Binding a DUF3343 protein with an antibody Fv

Target, a DUF3343 domain-containing protein from Enterococcus: MQTYGVALFYSTREAMKAEEIAKEAQLAVRIIPTPEKIHASCGFSLKYPLKEEEALMSLLTAAEIASEGFYHAAQEGLKTNYILVQKG

Starting binder (H: and L: mark heavy and light chain residues, numbered sequentially; target residues are unprefixed): VH: EVQLVQSGAEVKKPGASVKVSCKASGYTFTDYIMHWVRQAPGQGLEWIGYIDPVDGSTTYRRKFQGRVTMTADTSTSTVYMELSSLRSEDTAVYYCARGEDFSYYATYWGQGTLVTVSS VL: DVQVTQSPSSLSASVGDRVTITCRSSQSHSYLSGGNDLSWYLHKPGKAPQLLIYEASKRASGVPDRFSGSGSGTDFTLTISSLQPEDFATYYCQQYYNYRWTFGQGTKVEIK

Computed backbone of the complex, before any changes:
Amino acid sequence: MQTYGVALFYSTREAMKAEEIAKEAQLAVRIIPTPEKIHASCGFSLKYPLKEEEALMSLLTAAEIASEGFYHAAQEGLKTNYILVQKG
Amino acid sequence: EVQLVQSGAEVKKPGASVKVSCKASGYTFTDYIMHWVRQAPGQGLEWIGYIDPVDGSTTYRRKFQGRVTMTADTSTSTVYMELSSLRSEDTAVYYCARGEDFSYYATYWGQGTLVTVSS
Amino acid sequence: DVQVTQSPSSLSASVGDRVTITCRSSQSHSYLSGGNDLSWYLHKPGKAPQLLIYEASKRASGVPDRFSGSGSGTDFTLTISSLQPEDFATYYCQQYYNYRWTFGQGTKVEIK
Repeated sequence: MQTYGVALFYSTREAMKAEEIAKEAQLAVRIIPTPEKIHASCGFSLKYPLKEEEALMSLLTAAEIASEGFYHAAQEGLKTNYILVQKG
Repeated sequence: EVQLVQSGAEVKKPGASVKVSCKASGYTFTDYIMHWVRQAPGQGLEWIGYIDPVDGSTTYRRKFQGRVTMTADTSTSTVYMELSSLRSEDTAVYYCARGEDFSYYATYWGQGTLVTVSS
Repeated sequence: DVQVTQSPSSLSASVGDRVTITCRSSQSHSYLSGGNDLSWYLHKPGKAPQLLIYEASKRASGVPDRFSGSGSGTDFTLTISSLQPEDFATYYCQQYYNYRWTFGQGTKVEIK
């Protein structure tokens, strides 16, 4: 079972900027297609390690990047469940 | 079950190019970054770089920059590594490896592909 | 340009011995979680590398408890508490830094 975070953004531009800032801060993040089970304004989201969630949130706030929300994912094989943990 | 199956052994002359394939199965191909690692005879493991199949983005170790090209074909769940301007020092077993937990490490490896460069 | 150095380069040991291998990074690692993204692999000729330890001290699935890892910052240790016949192999540490992997040069463990 794999667990991770998914950060949502209002636009592709904001998602890409969030990735840039997170990588500059040495956070291990990945742009992914927004999961079909998650309703979002943008087709791309940021996958991040849960152990670095607080750091990612702080970076986004400092850079004034508005998130649309944060989900926790639990993946077992081909099945993934998502839980909303913070709405933007 | 997760499997990474690589193409067969290659024999090349100096100056040629080689393209090694790695076909993935048993998981969602675009969920994981793929790394390439080689081991020359009598030497240790050497990281070459990675490709992210989501968008085709790549990062290469500096020593290979300009000689290596990695590509991904999502329709066949296959990554490729092409190494050009081959030298005898490029003789090695080449491995693909699936990055786990944001590419910190790998649990699944291909079986290895021997590339021999000899004149 | 992270460099990772293992010690020793090789060793000879008997079944039942305690084996210790060290790995030193040229640069300190700083992760917000305080965790360490250093891993250990076992590699035998003709086979793919096998993950033993991740995050410096966590055993991969199916790895016997005689394998343990420790360390932080720049200094890391793999310990085999009681060497078994199947454990002679070459061991590599691998450091993650900003999406890049750096392997140590390897430690060959030979049975006397």

All structures and binding effects here come from computation rather than measurement.

1. Problem: Suppose H:Y32P, H:F102L and L:Y99R are introduced. H:Tyr32 hydrogen-bonds to Gln2, and H:Phe102 in CDR-H3 nestles against Tyr4, Ala28 and Lys47 through Pro49. L:Tyr99 in CDR-L3 contacts Lys23 and Ala28 and hydrogen-bonds to the Leu27 and Val29 backbone. What happens to binding? Solution: It is predicted to weaken, so the start remains the running best. No reliable pose emerges, perhaps because three aromatic side chains vanish together.

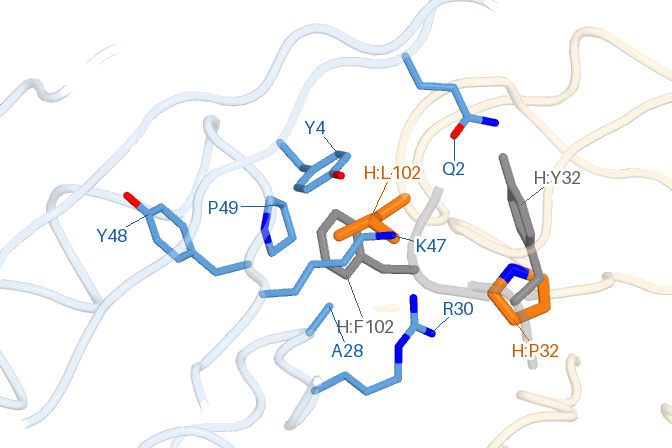
H:F102L and H:Y32P near Gln2, Ala28 and Tyr48, with old side chains gray, new ones orange and target residues blue. In every panel, a dashed line is a polar contact in that particular model; only those that persist from model to model count as bonds in the text.

2. Problem: Can I order H:T107D with L:L32V without losing binding? H:Thr107 in CDR-H3 has no lasting contact, while L:Leu32 in CDR-L1 rests on Leu27 and Ala55. Solution: Yes, predicted binding improves, and both are kept. L:Val32 retains Ala55, H:Asp107 stays unengaged, and CDR-H3 loses some packing. H:Asp101 gains a salt bridge to Lys47, a possible indirect benefit.

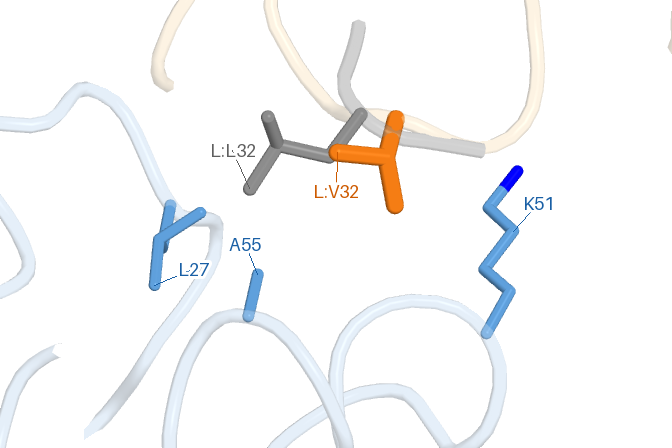
L:L32V with Leu27, Lys51 and Ala55.

3. Problem: Evaluate the effect of H:Y32E and H:D55T on affinity. H:Tyr32 in CDR-H1 now only grazes Gln2 and Arg30, and H:Asp55 in CDR-H2 has no stable partner. Solution: Computed affinity increases, and both carry forward. H:Glu32 makes only glancing contacts and the Lys47 bridge is lost, but H:Thr55 meets Ile31. Threonine's methyl group plausibly suits that nonpolar neighbour.

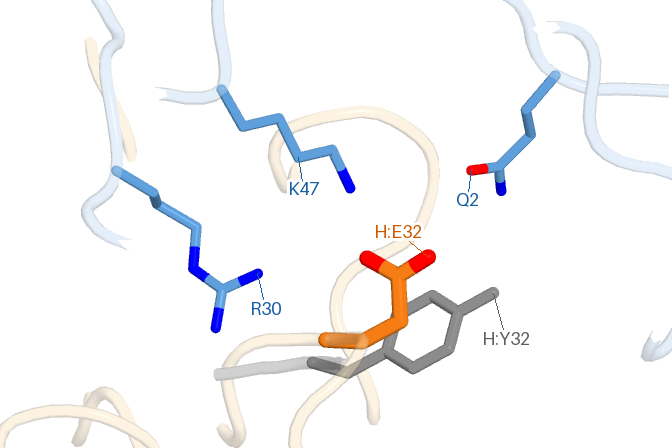
H:Y32E with Gln2, Arg30 and Lys47.

4. Problem: H:Pro53 brushes Arg30, H:Tyr104 skims Pro49 and Lys51, and L:Asn98 grazes Gln26 and Leu27. What would H:P53L, H:Y104N and L:N98G do to binding? Solution: It is predicted to weaken greatly, and all are discarded. No dependable pose remains. Such faint contacts hardly explain this, though removing proline and adding glycine could alter loop shape.

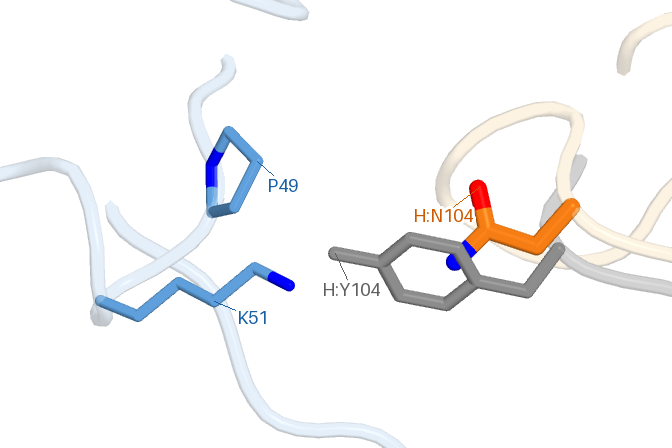
H:Y104N laid onto the earlier pose, beside Pro49 and Lys51.

5. Problem: Is it safe to order H:E32S with H:F102W? H:Glu32 skims Gln2, Arg30 and Lys47, while H:Phe102 lies against Tyr4, Ala28 and Lys47 through Pro49. Solution: No, modelled binding drops sharply, and the running best stands. H:Ser32 just reaches Arg30, H:Trp102 trades Tyr4 for Val29, and L:Tyr99 loses Ala28. The larger ring may disturb neighbouring packing, although this round does not isolate it.

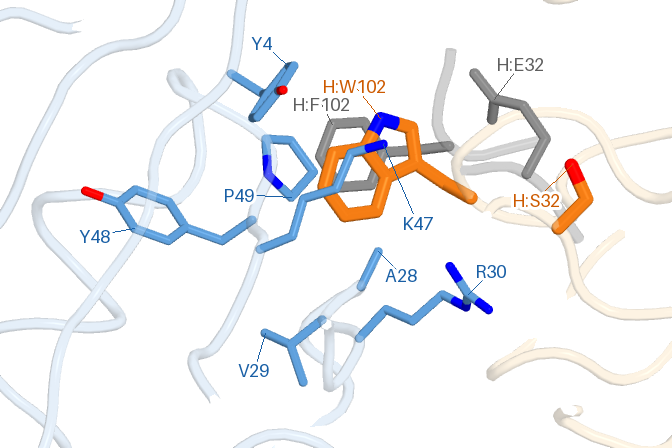
H:F102W and H:E32S with Tyr4, Ala28, Val29 and Arg30.

6. Problem: How do H:D101Y and H:F102D affect affinity? In CDR-H3, H:Asp101 grazes Gln2 and H:Phe102 covers the patch around Ala28 and Tyr48. Solution: Predicted affinity decreases greatly, and neither is kept. The complex has no convincing pose. Burying a carboxylate in place of a phenyl ring is probably costly.

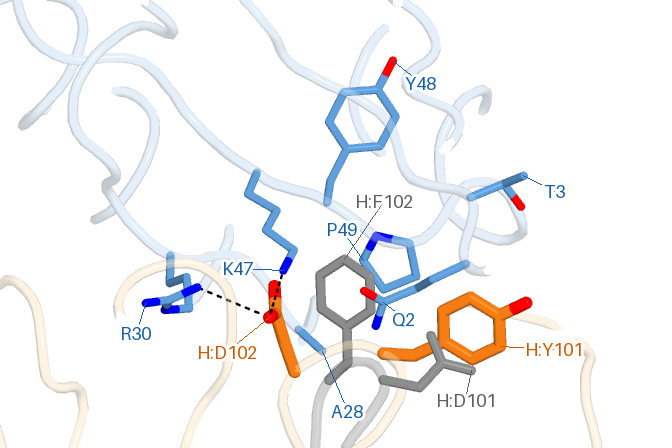
H:F102D and H:D101Y with Gln2, Ala28, Lys47 and Tyr48.

7. Problem: Suppose the binder receives H:E32N, H:I33Y and L:G35D. H:Glu32 has only faint contacts, H:Ile33 in CDR-H1 leans on Arg30, and L:Gly35 in CDR-L1 is unengaged. How would binding respond? Solution: It is expected to improve, giving a new running best. H:Tyr33 keeps Arg30 and hydrogen-bonds to Lys23, H:Asn32 brushes Arg30, and L:Asp35 finds no steady partner. H:Thr55 reaches Met16 and H:Asp101 regains Lys47. These gains apparently outweigh the losses, including H:Asp52 giving up its Arg30 salt bridge and sitting near the similarly charged Glu19.

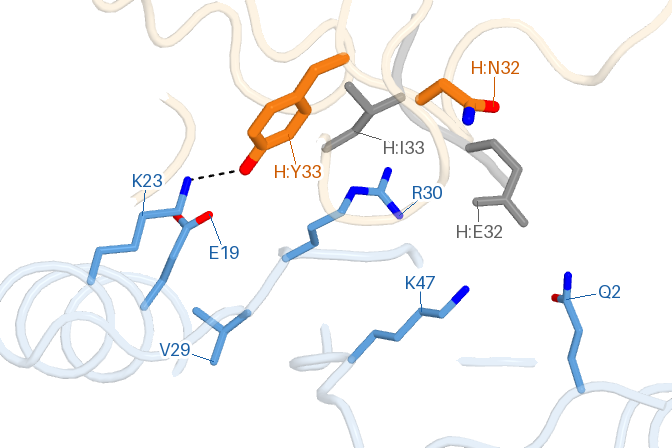
H:I33Y and H:E32N with Glu19, Lys23 and Arg30.

8. Problem: Can I order H:Y50Q and L:Y99V without worry? H:Tyr50 in CDR-H2 skims Lys23, while L:Tyr99 contacts Lys23 and Ala28 and hydrogen-bonds to the Val29 backbone. Solution: No, computed binding falls steeply, so both are dropped. H:Gln50 is unengaged and L:Val99 holds only Lys23. Valine lacks tyrosine's reach and hydroxyl, which likely contributes.

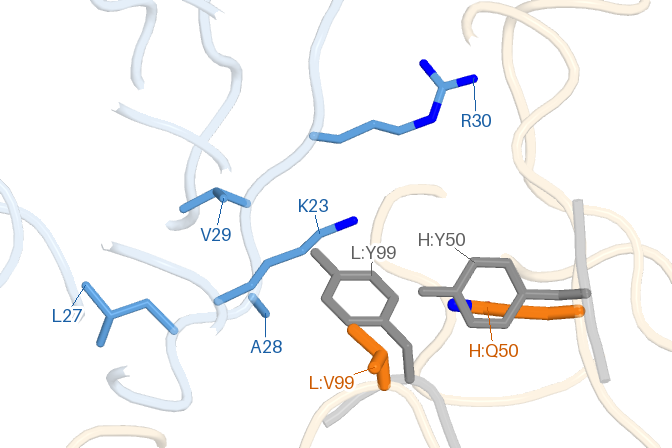
L:Y99V and H:Y50Q with Lys23, Ala28 and Val29.

9. Problem: Evaluate H:F102M with L:Y99N. H:Phe102 spans Ala28 through Arg30 and Lys47 through Pro49, and L:Tyr99 holds Lys23, Ala28 and Val29. Solution: Modelled affinity decreases greatly, leaving the running best unchanged. No trustworthy pose is found. Flexible methionine and small, polar asparagine together probably cannot replace the rings flanking Ala28.

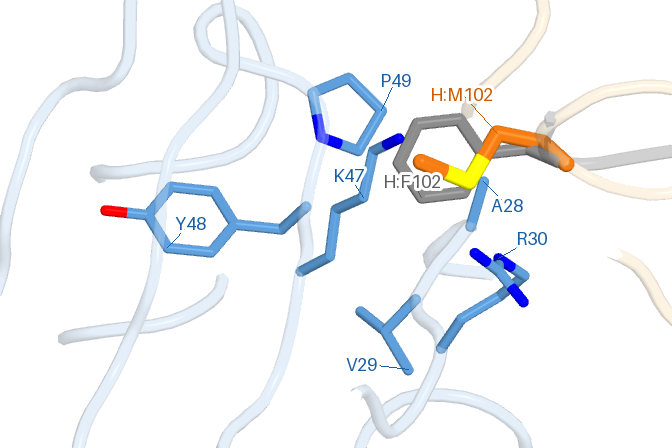
H:F102M with Ala28 through Arg30 and Lys47 through Pro49.

10. Problem: H:Asp101 forms salt bridges with Arg30 and Lys47, H:Phe102 occupies its usual patch, and L:Tyr97 in CDR-L3 lies against Gln26 and hydrogen-bonds to it. What if H:D101K, H:F102W and L:Y97Q are introduced? Solution: Binding is predicted to weaken, and none is retained. H:Trp102 keeps the same partners, but L:Gln97 only grazes Gln26 and H:Lys101 loses the bridges. Positive charge probably suits this basic region poorly.

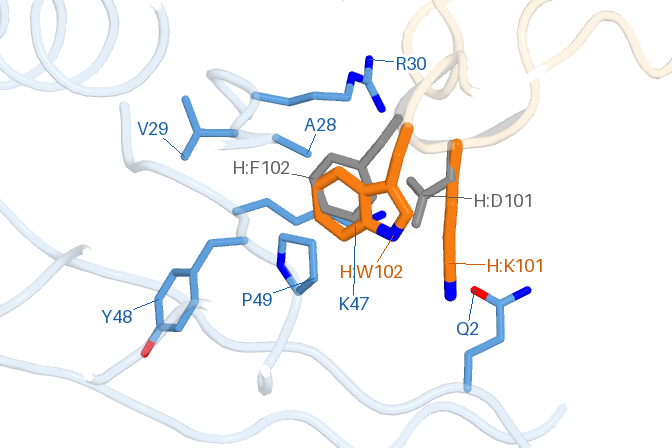
H:F102W and H:D101K with Arg30, Lys47 and Tyr48.

11. Problem: Can I order L:Y97R alone, given the tyrosine's packing and hydrogen bond with Gln26? Solution: Yes, predicted binding improves, and the mutation is kept. L:Arg97 preserves a hydrogen bond while L:Tyr31 takes over the packing against Gln26. A ring therefore seems unnecessary at this position.

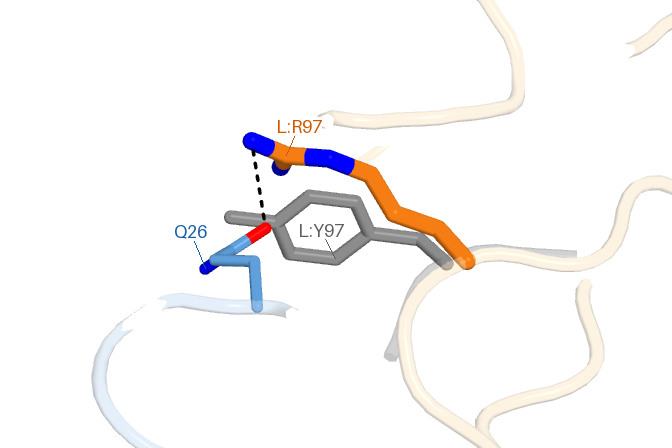
L:Y97R with Gln26.

12. Problem: Assess the effect of H:D52F and H:D101S on affinity. H:Asp52 in CDR-H2 sits near Glu19, and H:Asp101 pairs with Lys47. Solution: Computed affinity decreases sharply, and both are rejected. No reliable pose results. Losing the salt bridge or adding bulk may outweigh any relief of repulsion with Glu19.

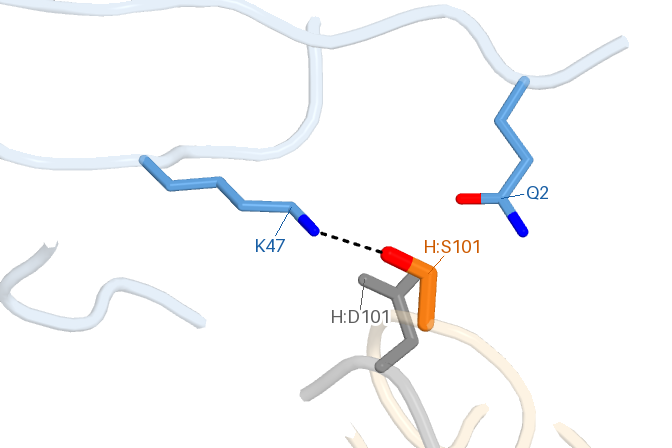
H:D101S with Gln2 and Lys47.

13. Problem: Suppose H:Y33I, H:G99A and L:Y31K are made. H:Tyr33 rests on Arg30 and now hydrogen-bonds to Glu19 and Lys23, H:Gly99 is unengaged, and L:Tyr31 contacts Gln26. What happens to binding? Solution: It is expected to weaken, so the running best stays. H:Ile33 keeps only Arg30, and neither H:Ala99 nor L:Lys31 holds the target. The missing hydroxyl and Gln26 packing may be responsible, despite a restored bridge from H:Asp52 to Arg30.

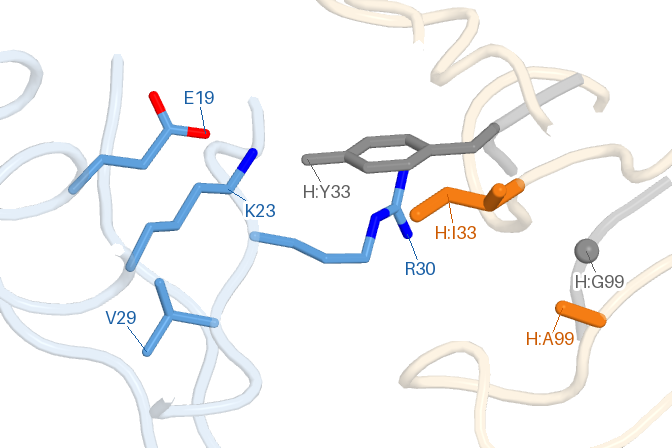
H:Y33I and H:G99A with Glu19, Lys23 and Arg30.

14. Problem: Is L:D37F with L:R97N safe to order? L:Asp37 in CDR-L1, initially paired with Lys51, now lacks a steady contact, and L:Arg97 hydrogen-bonds to Gln26. Solution: Yes, modelled binding improves, and both join the running best. L:Phe37 is unengaged, L:Asn97 merely brushes Gln26, and L:Tyr31 lets go of it. H:Tyr104 gains packing against Ala28, but the contacts do not clearly explain the result.

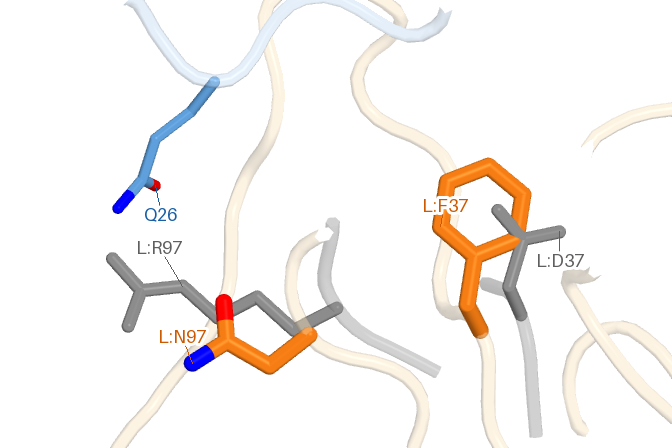
L:R97N and L:D37F with Gln26.

15. Problem: Evaluate H:Y33D with H:T55I. H:Tyr33 engages Glu19, Lys23 and Arg30, while H:Thr55 sits against Met16 and Ile31. Solution: Predicted affinity decreases, and neither carries forward. H:Asp33 and H:Asp52 both form salt bridges to Arg30, but H:Ile55 only skims Glu19 and Ile31. The new charge pairs apparently cannot repay the lost hydrogen bonds and packing.

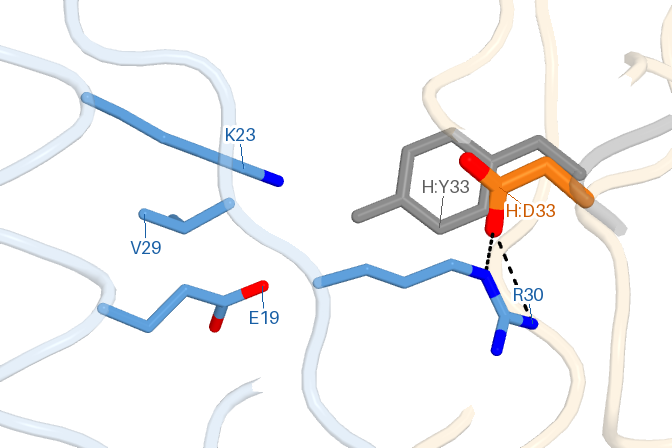
H:Y33D with Glu19, Lys23 and Arg30.

16. Problem: H:Val54 in CDR-H2 contacts Pro33 and Phe44, and L:Tyr99 holds Lys23, Ala28 and the Val29 backbone. What would H:V54M and L:Y99M do? Solution: Binding is predicted to weaken greatly, and both are discarded. H:Met54 loses Phe44, L:Met99 only grazes Lys23, and H:Tyr33 loses Glu19. Hydrophobicity alone seems a poor substitute for the original shapes and hydrogen bonding.

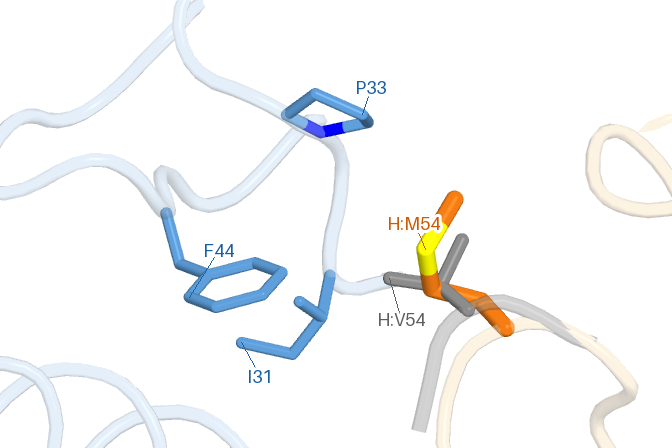
H:V54M with Ile31, Pro33 and Phe44.

The overall best comes from round 14 and is predicted to bind far better than the start, with a confidently modelled interface. It carries H:Y32N, H:I33Y, H:D55T, H:T107D, L:L32V, L:G35D, L:D37F and L:Y97N.

Final binder: VH: EVQLVQSGAEVKKPGASVKVSCKASGYTFTDNYMHWVRQAPGQGLEWIGYIDPVTGSTTYRRKFQGRVTMTADTSTSTVYMELSSLRSEDTAVYYCARGEDFSYYADYWGQGTLVTVSS VL: DVQVTQSPSSLSASVGDRVTITCRSSQSHSYVSGDNFLSWYLHKPGKAPQLLIYEASKRASGVPDRFSGSGSGTDFTLTISSLQPEDFATYYCQQYNNYRWTFGQGTKVEIK

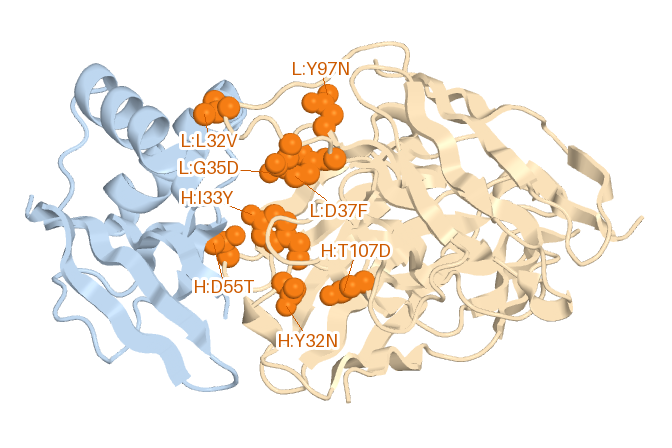
The final complex, with the target pale blue, the binder pale orange and side chains that differ from the start as orange spheres.

The predictions favor an aromatic core: H:Phe102 across Ala28 through Arg30 and Lys47 through Pro49, L:Tyr99 bonded to the Val29 backbone, and H:Tyr33 reaching Glu19 and Lys23. Around it, they favor acidic partners for lysines (H:Asp101 with Lys47 and, in the final model, L:Asp35 with Lys51). Compact branched side chains suit the nonpolar patches: H:Val54 at Pro33 and Phe44, H:Thr55 at Met16 and Ile31, and L:Val32 at Leu27 and Ala55. Heavy position 32 and light position 97 accept several polar residues.

The predictions argue against replacing H:Phe102, even with tryptophan, swapping out either core tyrosine, or removing the charge of H:Asp101. Every round that does so fares worse, although each includes other mutations, so the individual contributions remain inferences.